The target is Major sperm protein from Ascaridoidea, possibly one domain of it, and the binder is a 71-residue minibinder.

Target sequence: MSKKSSTSSTSSARRGGGSPDYELSITPPWIIFSAEDSYMRPQYSYFTIQNIESVPVVYRIRTKDRSFPRFSHCHGYLSAGGTDQITMIVPTSEHWPRDPSEFAGKNHKVLIENLTVPPSTIPPTDADSAAELSRKIFKLTPPLTRMYCKLNYILPRLIATNTSDNEESAKA

Starting binder sequence: QKELTEEDELLEYDFRRTRARFKRELELYAERAKKGGGEDEEDEEELKEVEELLKELDEQIREYKERREQQ

Here is the predicted structure of the unmutated complex.
Amino acid sequence: MSKKSSTSSTSSARRGGGSPDYELSITPPWIIFSAEDSYMRPQYSYFTIQNIESVPVVYRIRTKDRSFPRFSHCHGYLSAGGTDQITMIVPTSEHWPRDPSEFAGKNHKVLIENLTVPPSTIPPTDADSAAELSRKIFKLTPPLTRMYCKLNYILPRLIATNTSDNEESAKA
Amino acid sequence: QKELTEEDELLEYDFRRTRARFKRELELYAERAKKGGGEDEEDEEELKEVEELLKELDEQIREYKERREQQ
């Protein structure tokens, strides 16, 4: 069942980027974090990028705010059929770019941009060379040719302050 | 044709691949219009957007080729 429902990911692909049916698959397509400790501890989650095309790709992860969320790596290379697992890190709220109320209670997106590379390209042999190749290619190509897909993530609304002494102390 | 740099080879590949993708999308929308008849507004907007993207892509390809030939 391929629906263009609430995520609208297909529409985003057509505006100079996205996840065309033939290049990347993101699993899961969305992640929910927790507000139970008012974001006082870092939270980790994972997603997998799979290259579902017959040619290699490079990818990069783009966010609206610098270093928020953080990732195990933001650039990579995938041979045909290859996969990469990315660790996604939401840091403690004191390290968020702005007041947590601007982020909590809202849906957010991470863009994973991708570009195919010529099949004759020598595959990189390690993560550092893969990242370097990805950075080079994105630097040299025009934005119009970039495709991207979205990973949706949710930062739930901050839980209202408890009158319990312990929980008020933890929030302070 | 002069010696192509690694950068030129990448750009030409990138343009060719992107153009093929946009043309494939136009063919898909044309098929849906023929089969469905009553397209919704999203399909009309997507078709128009892909047509504009392809037009812009072809302009960039021409500009690239002109710049390359002048060097």

The structures and the effects described here all come from computation, not measurement, and real binding may be different.

The first round makes three substitutions in the starting design, which serves as the reference: L11->K/E46->D/L57->E. On the binder's first helix, L11 rests against the target's P142. On the second helix, E46 forms a hydrogen bond with the target's S11 and a salt bridge with its R14, while L57 touches the target's L144. The trio ranks far lower than the reference, and the model finds no reliable placement for it, so there are no new contacts to read. Two of the three substitutions put a charge where a greasy side chain met a largely nonpolar surface, which may be the trouble, but the round can't separate them. The reference is unchanged.

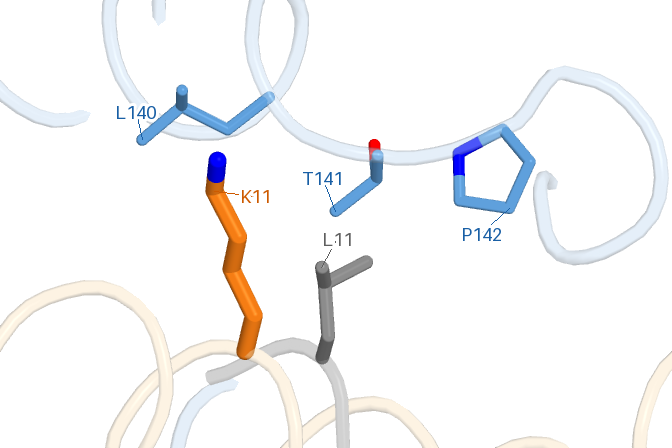
The L11->K substitution near the target's L140, T141 and P142, laid onto the earlier design's pose, with the old side chain gray, the new one orange and the target's residues blue. Throughout, dashed lines are the polar contacts of just the one model drawn; the discussion ignores those that don't recur across predictions.

Next comes a single substitution on the first helix, Y13->W. Y13 lies against the target's T116, V117, P118 and P119, and its side chain hydrogen-bonds to the backbone of V117. With tryptophan here, predicted affinity increases. W13 keeps all four neighbors, adds the target's V55, and hydrogen-bonds to T116 in place of V117. The binder's R17 loses its contact with T116 along the way. The larger aromatic surface probably suits this patch of proline and valine. W13 is carried forward into the new reference.

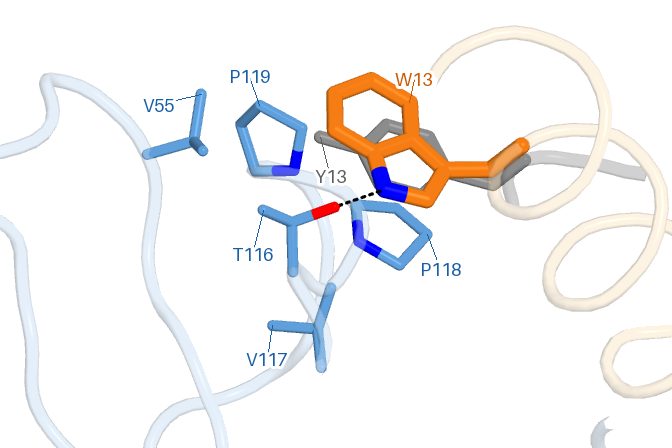
The Y13->W substitution beside the target's V55, T116, V117, P118 and P119.

F15->L/E25->Y/E46->L is tried on that new reference. F15 sits on the first helix against the target's P142. E25, farther along the same helix, and E46, on the second, each form a salt bridge with the target's R14. Together the three changes are expected to hurt badly, again without a trustworthy pose. They remove two negative charges that faced a positive one, along with an aromatic ring, and any of these losses could matter. The round assigns no blame, and the reference stays as it was.

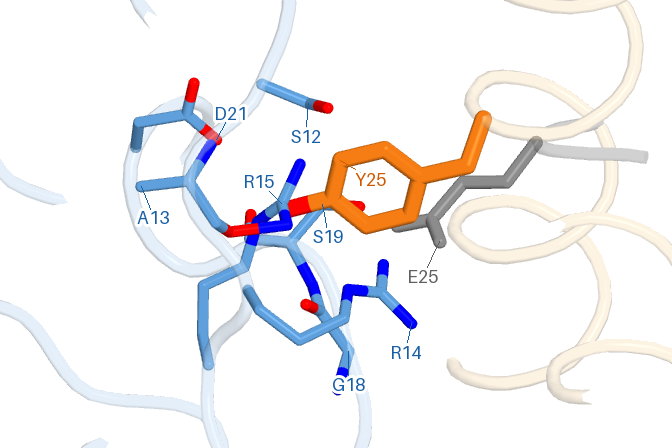
The E25->Y substitution, laid onto the earlier design's pose, near the target's R14, R15, S19 and D21.

Another trio follows: F15->Y/E42->F/L57->F. F15 is the residue that meets the target's P142, and L57 the one that meets L144. E42, on the second helix, only grazes the target's S5 and S8. Predicted affinity is much lower, and no dependable pose emerges. The changes at 15 and 57 both keep a large, mostly greasy side chain, so loss of greasy character is not an obvious explanation. E42->F swaps a charge for a bulky ring near two serines, a plausible but unproven culprit. None of the three is kept.

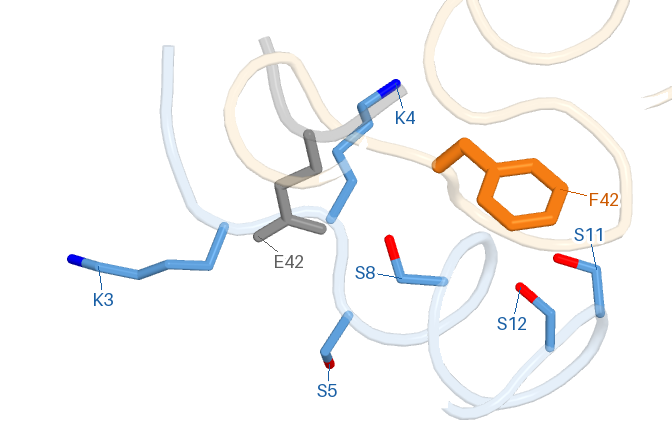
The E42->F substitution, laid onto the earlier design's pose, near the target's S5, S8, S11 and S12.

D14->W stands alone. D14, on the first helix, touches the target's T141 and T145 and hydrogen-bonds to T145. The tryptophan ranks lower than the reference. This is not for lack of contacts: W14 reaches the target's I137, L140, T141 and T145, and its side chain hydrogen-bonds to the backbone of T116. The binder's R17 also gains contact with T116 and a hydrogen bond to it. Yet the hydrogen bond to T145 is gone, and the binder's L10 loses L140 and T141. The bulky ring may be crowding out L10. D14 remains.

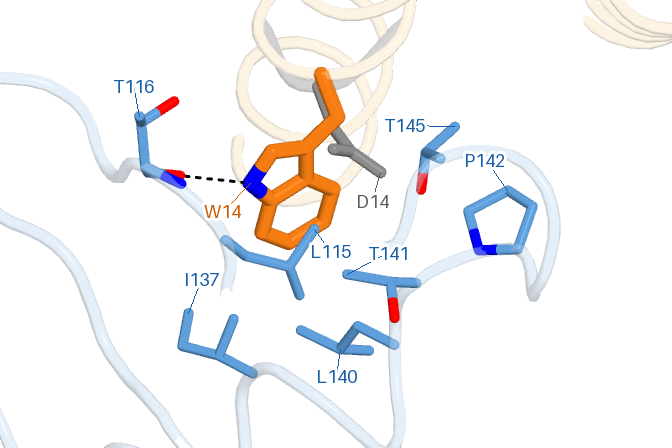
The D14->W substitution beside the target's T116, I137, L140, T141 and T145.

In the next round, E7->D/E46->L/L53->D are made together. E7, near the start of the first helix, touches the target's L140. E46 forms its salt bridge with R14, and L53, on the second helix, has only slight contact with R14 and L144. This combination is expected to help. D7 now forms a salt bridge with the target's K136 while keeping L140, D53 forms one with R14 and touches L144, and L46 rests against R14. The whole pose shifts too: the binder's L11 gains T141, while R21 gives up a salt bridge with the target's E23 and hydrogen-bonds to the backbone of T145. New acids facing basic residues are a likely reason, though the shares of the three can't be told apart. All three join W13 in the reference.

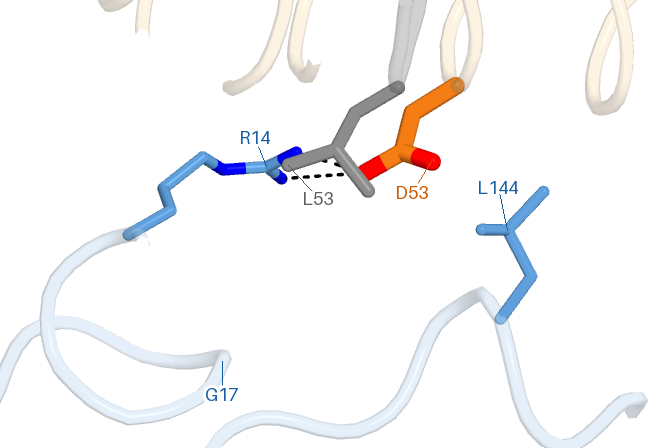
The L53->D substitution beside the target's R14, G17 and L144.

E25->Y returns, this time alone. In the current reference, E25 touches the target's R14 and forms a salt bridge with it. Predicted affinity is about the same. Y25 turns to other neighbors, touching the target's S19 and D21 and hydrogen-bonding to S19, and the binder's R21 no longer sits close to the like-charged R14. One set of polar contacts seems to stand in for another. With no gain to justify a change, E25 stays.

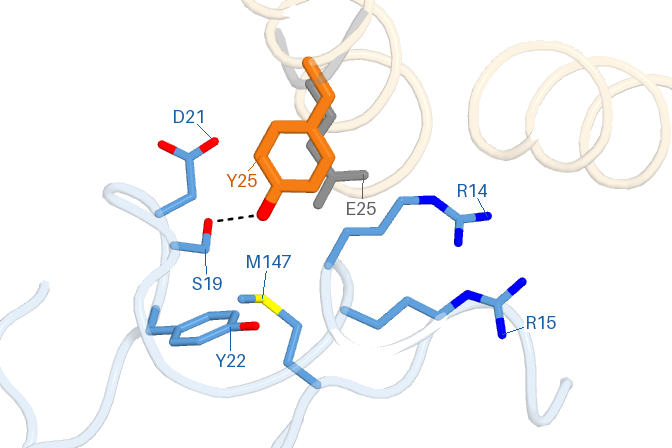
The E25->Y substitution near the target's R14, S19, D21 and Y22.

V50->T tests a small side chain on the second helix, where V50 touches the target's R14. The variant ranks level with the reference. T50 has no lasting contact with the target, and the binder's Y29 also lets go of R14. A small greasy side chain next to a charged one probably contributes little here, so losing it costs little. V50 is retained.

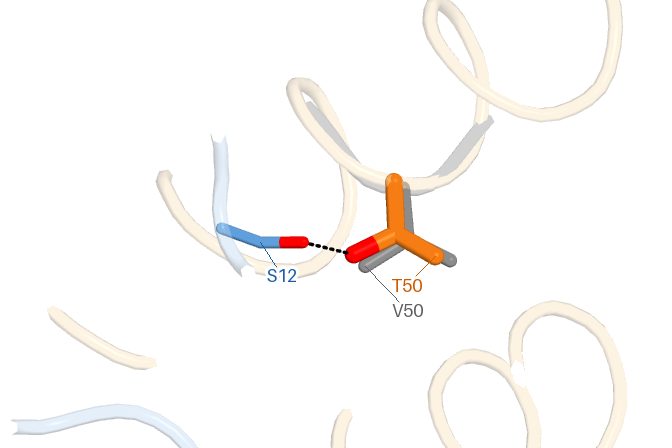
The V50->T substitution near the target's S12, with the old binder laid onto the new pose.

F22->V is also a single change. F22 sits on the first helix against the target's L144. Predicted affinity is far lower, and the model cannot place the variant with confidence. Valine is greasy too, so the loss of size and of the aromatic ring is the likelier issue. Even so, one contact hardly accounts for so large a drop. F22 stays.

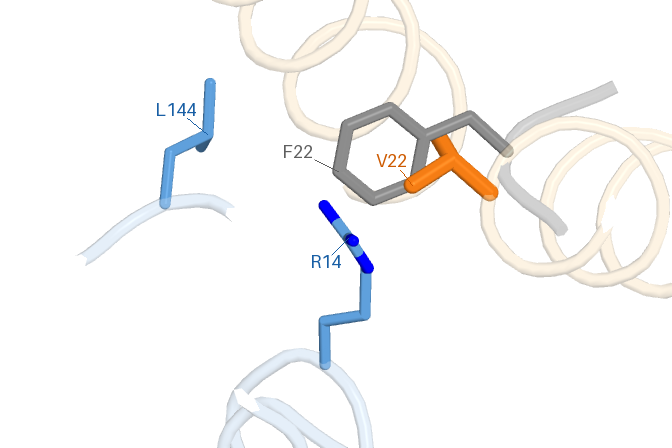
The F22->V substitution, laid onto the earlier design's pose, near the target's R14 and L144.

E25->Y/L28->F/L57->M combines a familiar substitution with two others. E25 pairs with the target's R14, L57 touches L144, and L28, on the first helix, has no steady contact with the target. The trio is expected to hurt severely, and its pose is unreliable. Since E25->Y made no real difference alone, suspicion moves to L28->F, L57->M or the combination. The contacts do not say which, and the reference holds.

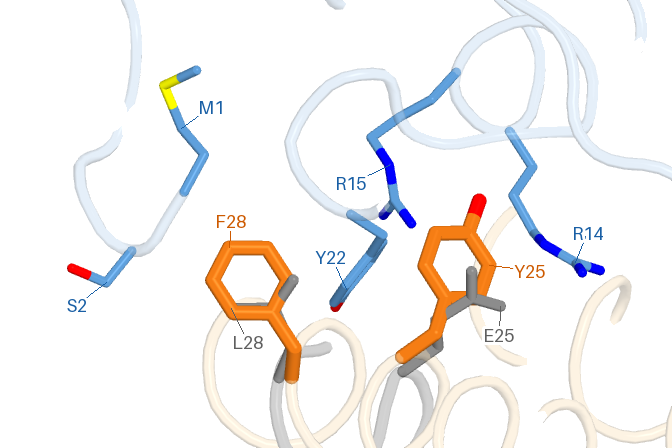
The E25->Y and L28->F substitutions, laid onto the earlier design's pose, near the target's M1, R14, R15 and Y22.

D14->Q/Y29->L/L57->K also changes three places. D14 hydrogen-bonds to the target's T145, Y29 on the first helix touches R14, and L57 touches L144. The result ranks far below the reference, with no pose worth interpreting. Placing a lysine's charge against a leucine is an unfavorable exchange in general, but the other two changes may share the cost. Nothing is carried forward.

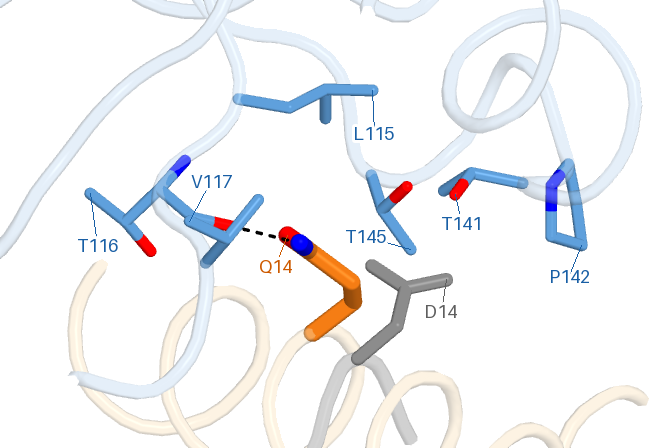
The D14->Q substitution near the target's T116, T141, P142 and T145.

D14->L isolates position 14 once more, where the aspartate touches the target's T141 and T145 and hydrogen-bonds to the latter. Predicted affinity decreases. L14 still touches both threonines and adds L115, and R17 again gains contact with T116 and a hydrogen bond to it. In exchange, L10 loses P118 and L140, and W13 loses its hydrogen bond to the backbone of T116. Leucine cannot replace the hydrogen bond to T145, a loss it shares with the earlier tryptophan. D14 is kept.

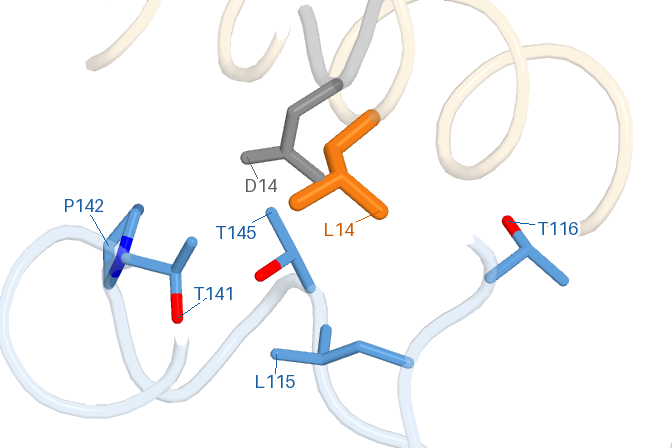
The D14->L substitution beside the target's L115, T116, T141 and T145.

E25->Q/K35->Q/L46->G are tested together. E25 and L46 both touch the target's R14, the former through a salt bridge, while K35, on the first helix, has no steady target contact. Overall, the prediction hardly moves. Q25 only brushes R14, G46 and Q35 have no lasting contact, and the binder's R21 and Y29 also move away from R14. Perhaps D53 supplies enough negative charge for R14. The reference keeps its original residues.

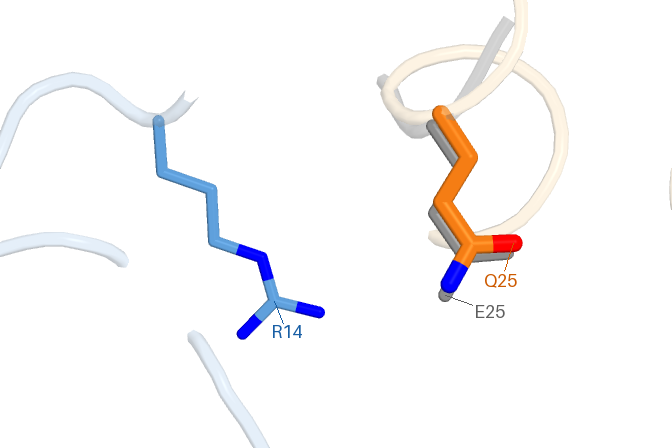
The E25->Q substitution near the target's R14, with the old binder laid onto the new pose.

L10->V/F15->Q/L28->N alters three greasy positions on the first helix. L10 touches the target's P118, I137 and L140, F15 meets P142, and L28 makes no steady contact. Predicted affinity drops sharply. The pose shifts: V10 holds P118 and I137 but loses L140, and neither Q15 nor N28 has a lasting contact. Elsewhere, L11 loses T141 and W13 its hydrogen bond to the T116 backbone, while the binder's Y64 picks up L140. Less greasy surface is a reasonable explanation, shared among the three. All are dropped.

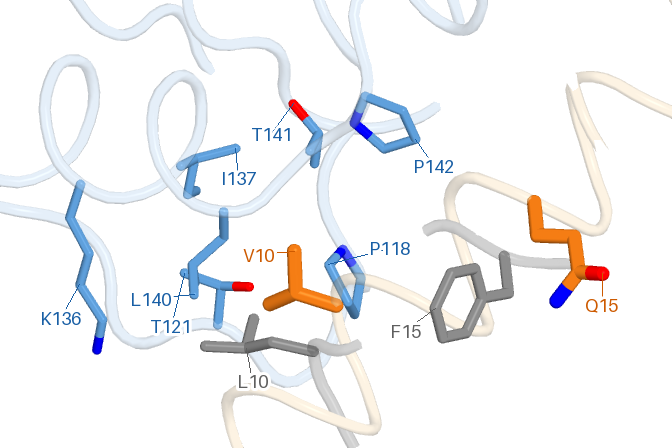
The L10->V and F15->Q substitutions near the target's P118, I137, L140 and P142.

R17->Q/R21->T/F22->M works farther along the first helix. R17 forms a salt bridge with the target's E53. R21 touches M147, hydrogen-bonds to the backbone of T145 and sits near the like-charged R14, and F22 touches L144. The trio ranks far lower and has no reliable pose. Glutamine cannot keep the salt bridge with E53, which may contribute, but F22 has already proved sensitive in the predictions. The reference stands.

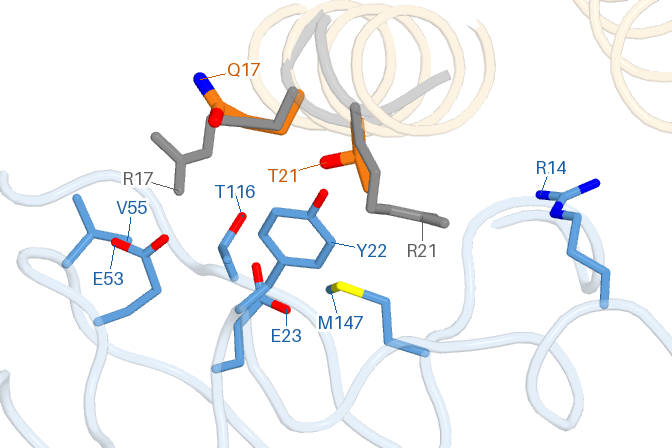
The R17->Q and R21->T substitutions, laid onto the earlier design's pose, near the target's E23, E53, T116 and M147.

R24->E reverses a charge on the first helix at a residue with no steady target contact. It is expected to hurt greatly, and no confident placement results. The interface contacts do not explain this; a role within the binder itself is possible, but untested. R24 remains.

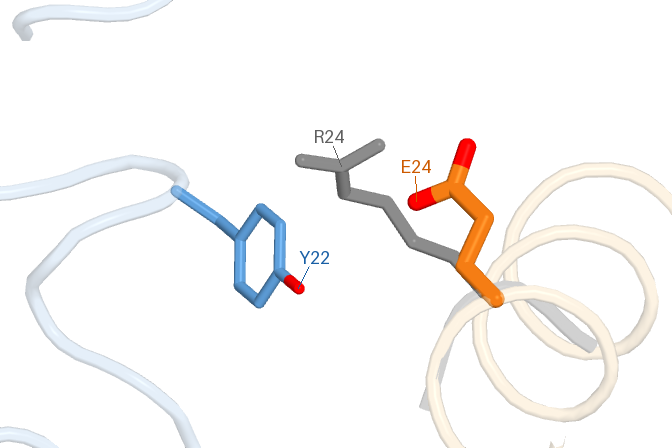
The R24->E substitution, laid onto the earlier design's pose, near the target's Y22.

E25->R/K35->E/Q60->M brings another charge reversal. E25 pairs with the target's R14, K35 has no steady contact, and Q60, on the second helix, touches P142. The trio is predicted to bind about as well as the reference. R25 forms a salt bridge with the target's D21 and touches S19, and M60 adds L144 to P142. Meanwhile R21, Y29 and V50 all lose their proximity to R14. One salt bridge seems to replace another, with no net benefit. None of the three is adopted.

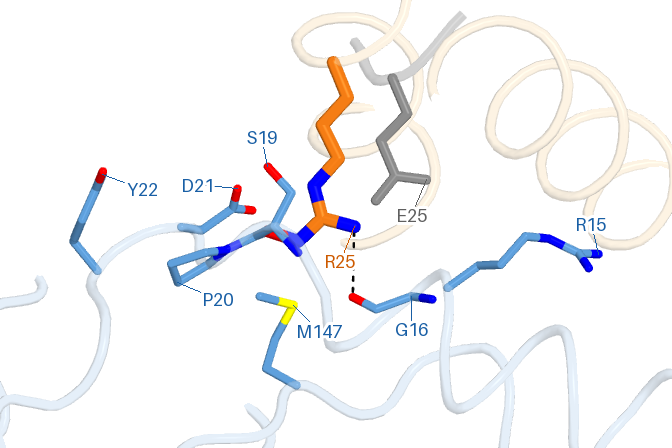
The E25->R substitution near the target's R15, S19, D21 and Y22.

The best design overall is therefore the start plus Y13->W, E7->D, E46->L and L53->D, and its predicted affinity is far higher than the starting design's.

Final binder sequence: QKELTEDDELLEWDFRRTRARFKRELELYAERAKKGGGEDEEDEELLKEVEEDLKELDEQIREYKERREQQ

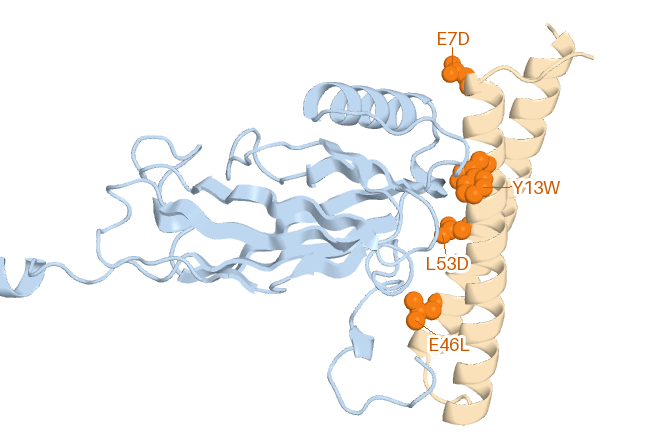
The whole final complex, with the target pale blue, the binder pale orange and the side chains that differ from the start shown as orange spheres.

What the predictions favor for this target is a first helix with a greasy face and well-placed charges. Position 13 wants a large aromatic, with tryptophan preferred over tyrosine, against T116, V117, P118 and P119. Position 14 wants aspartate, which hydrogen-bonds to T145; tryptophan and leucine both rank lower there on their own. Position 22 needs phenylalanine rather than valine.

Leucines at 10, 11 and 57 and phenylalanine at 15 are best left alone, though every change to them came with others. Acids at 7 and 53, facing K136 and R14, look favorable, but they arrived together with L46. Positions 25 and 50 tolerate change without improving. The things to avoid are charges placed against the greasy patch around L140, P142 and L144, bulk at position 14, and a reversed charge at R24, even though that residue makes no steady contact with the target.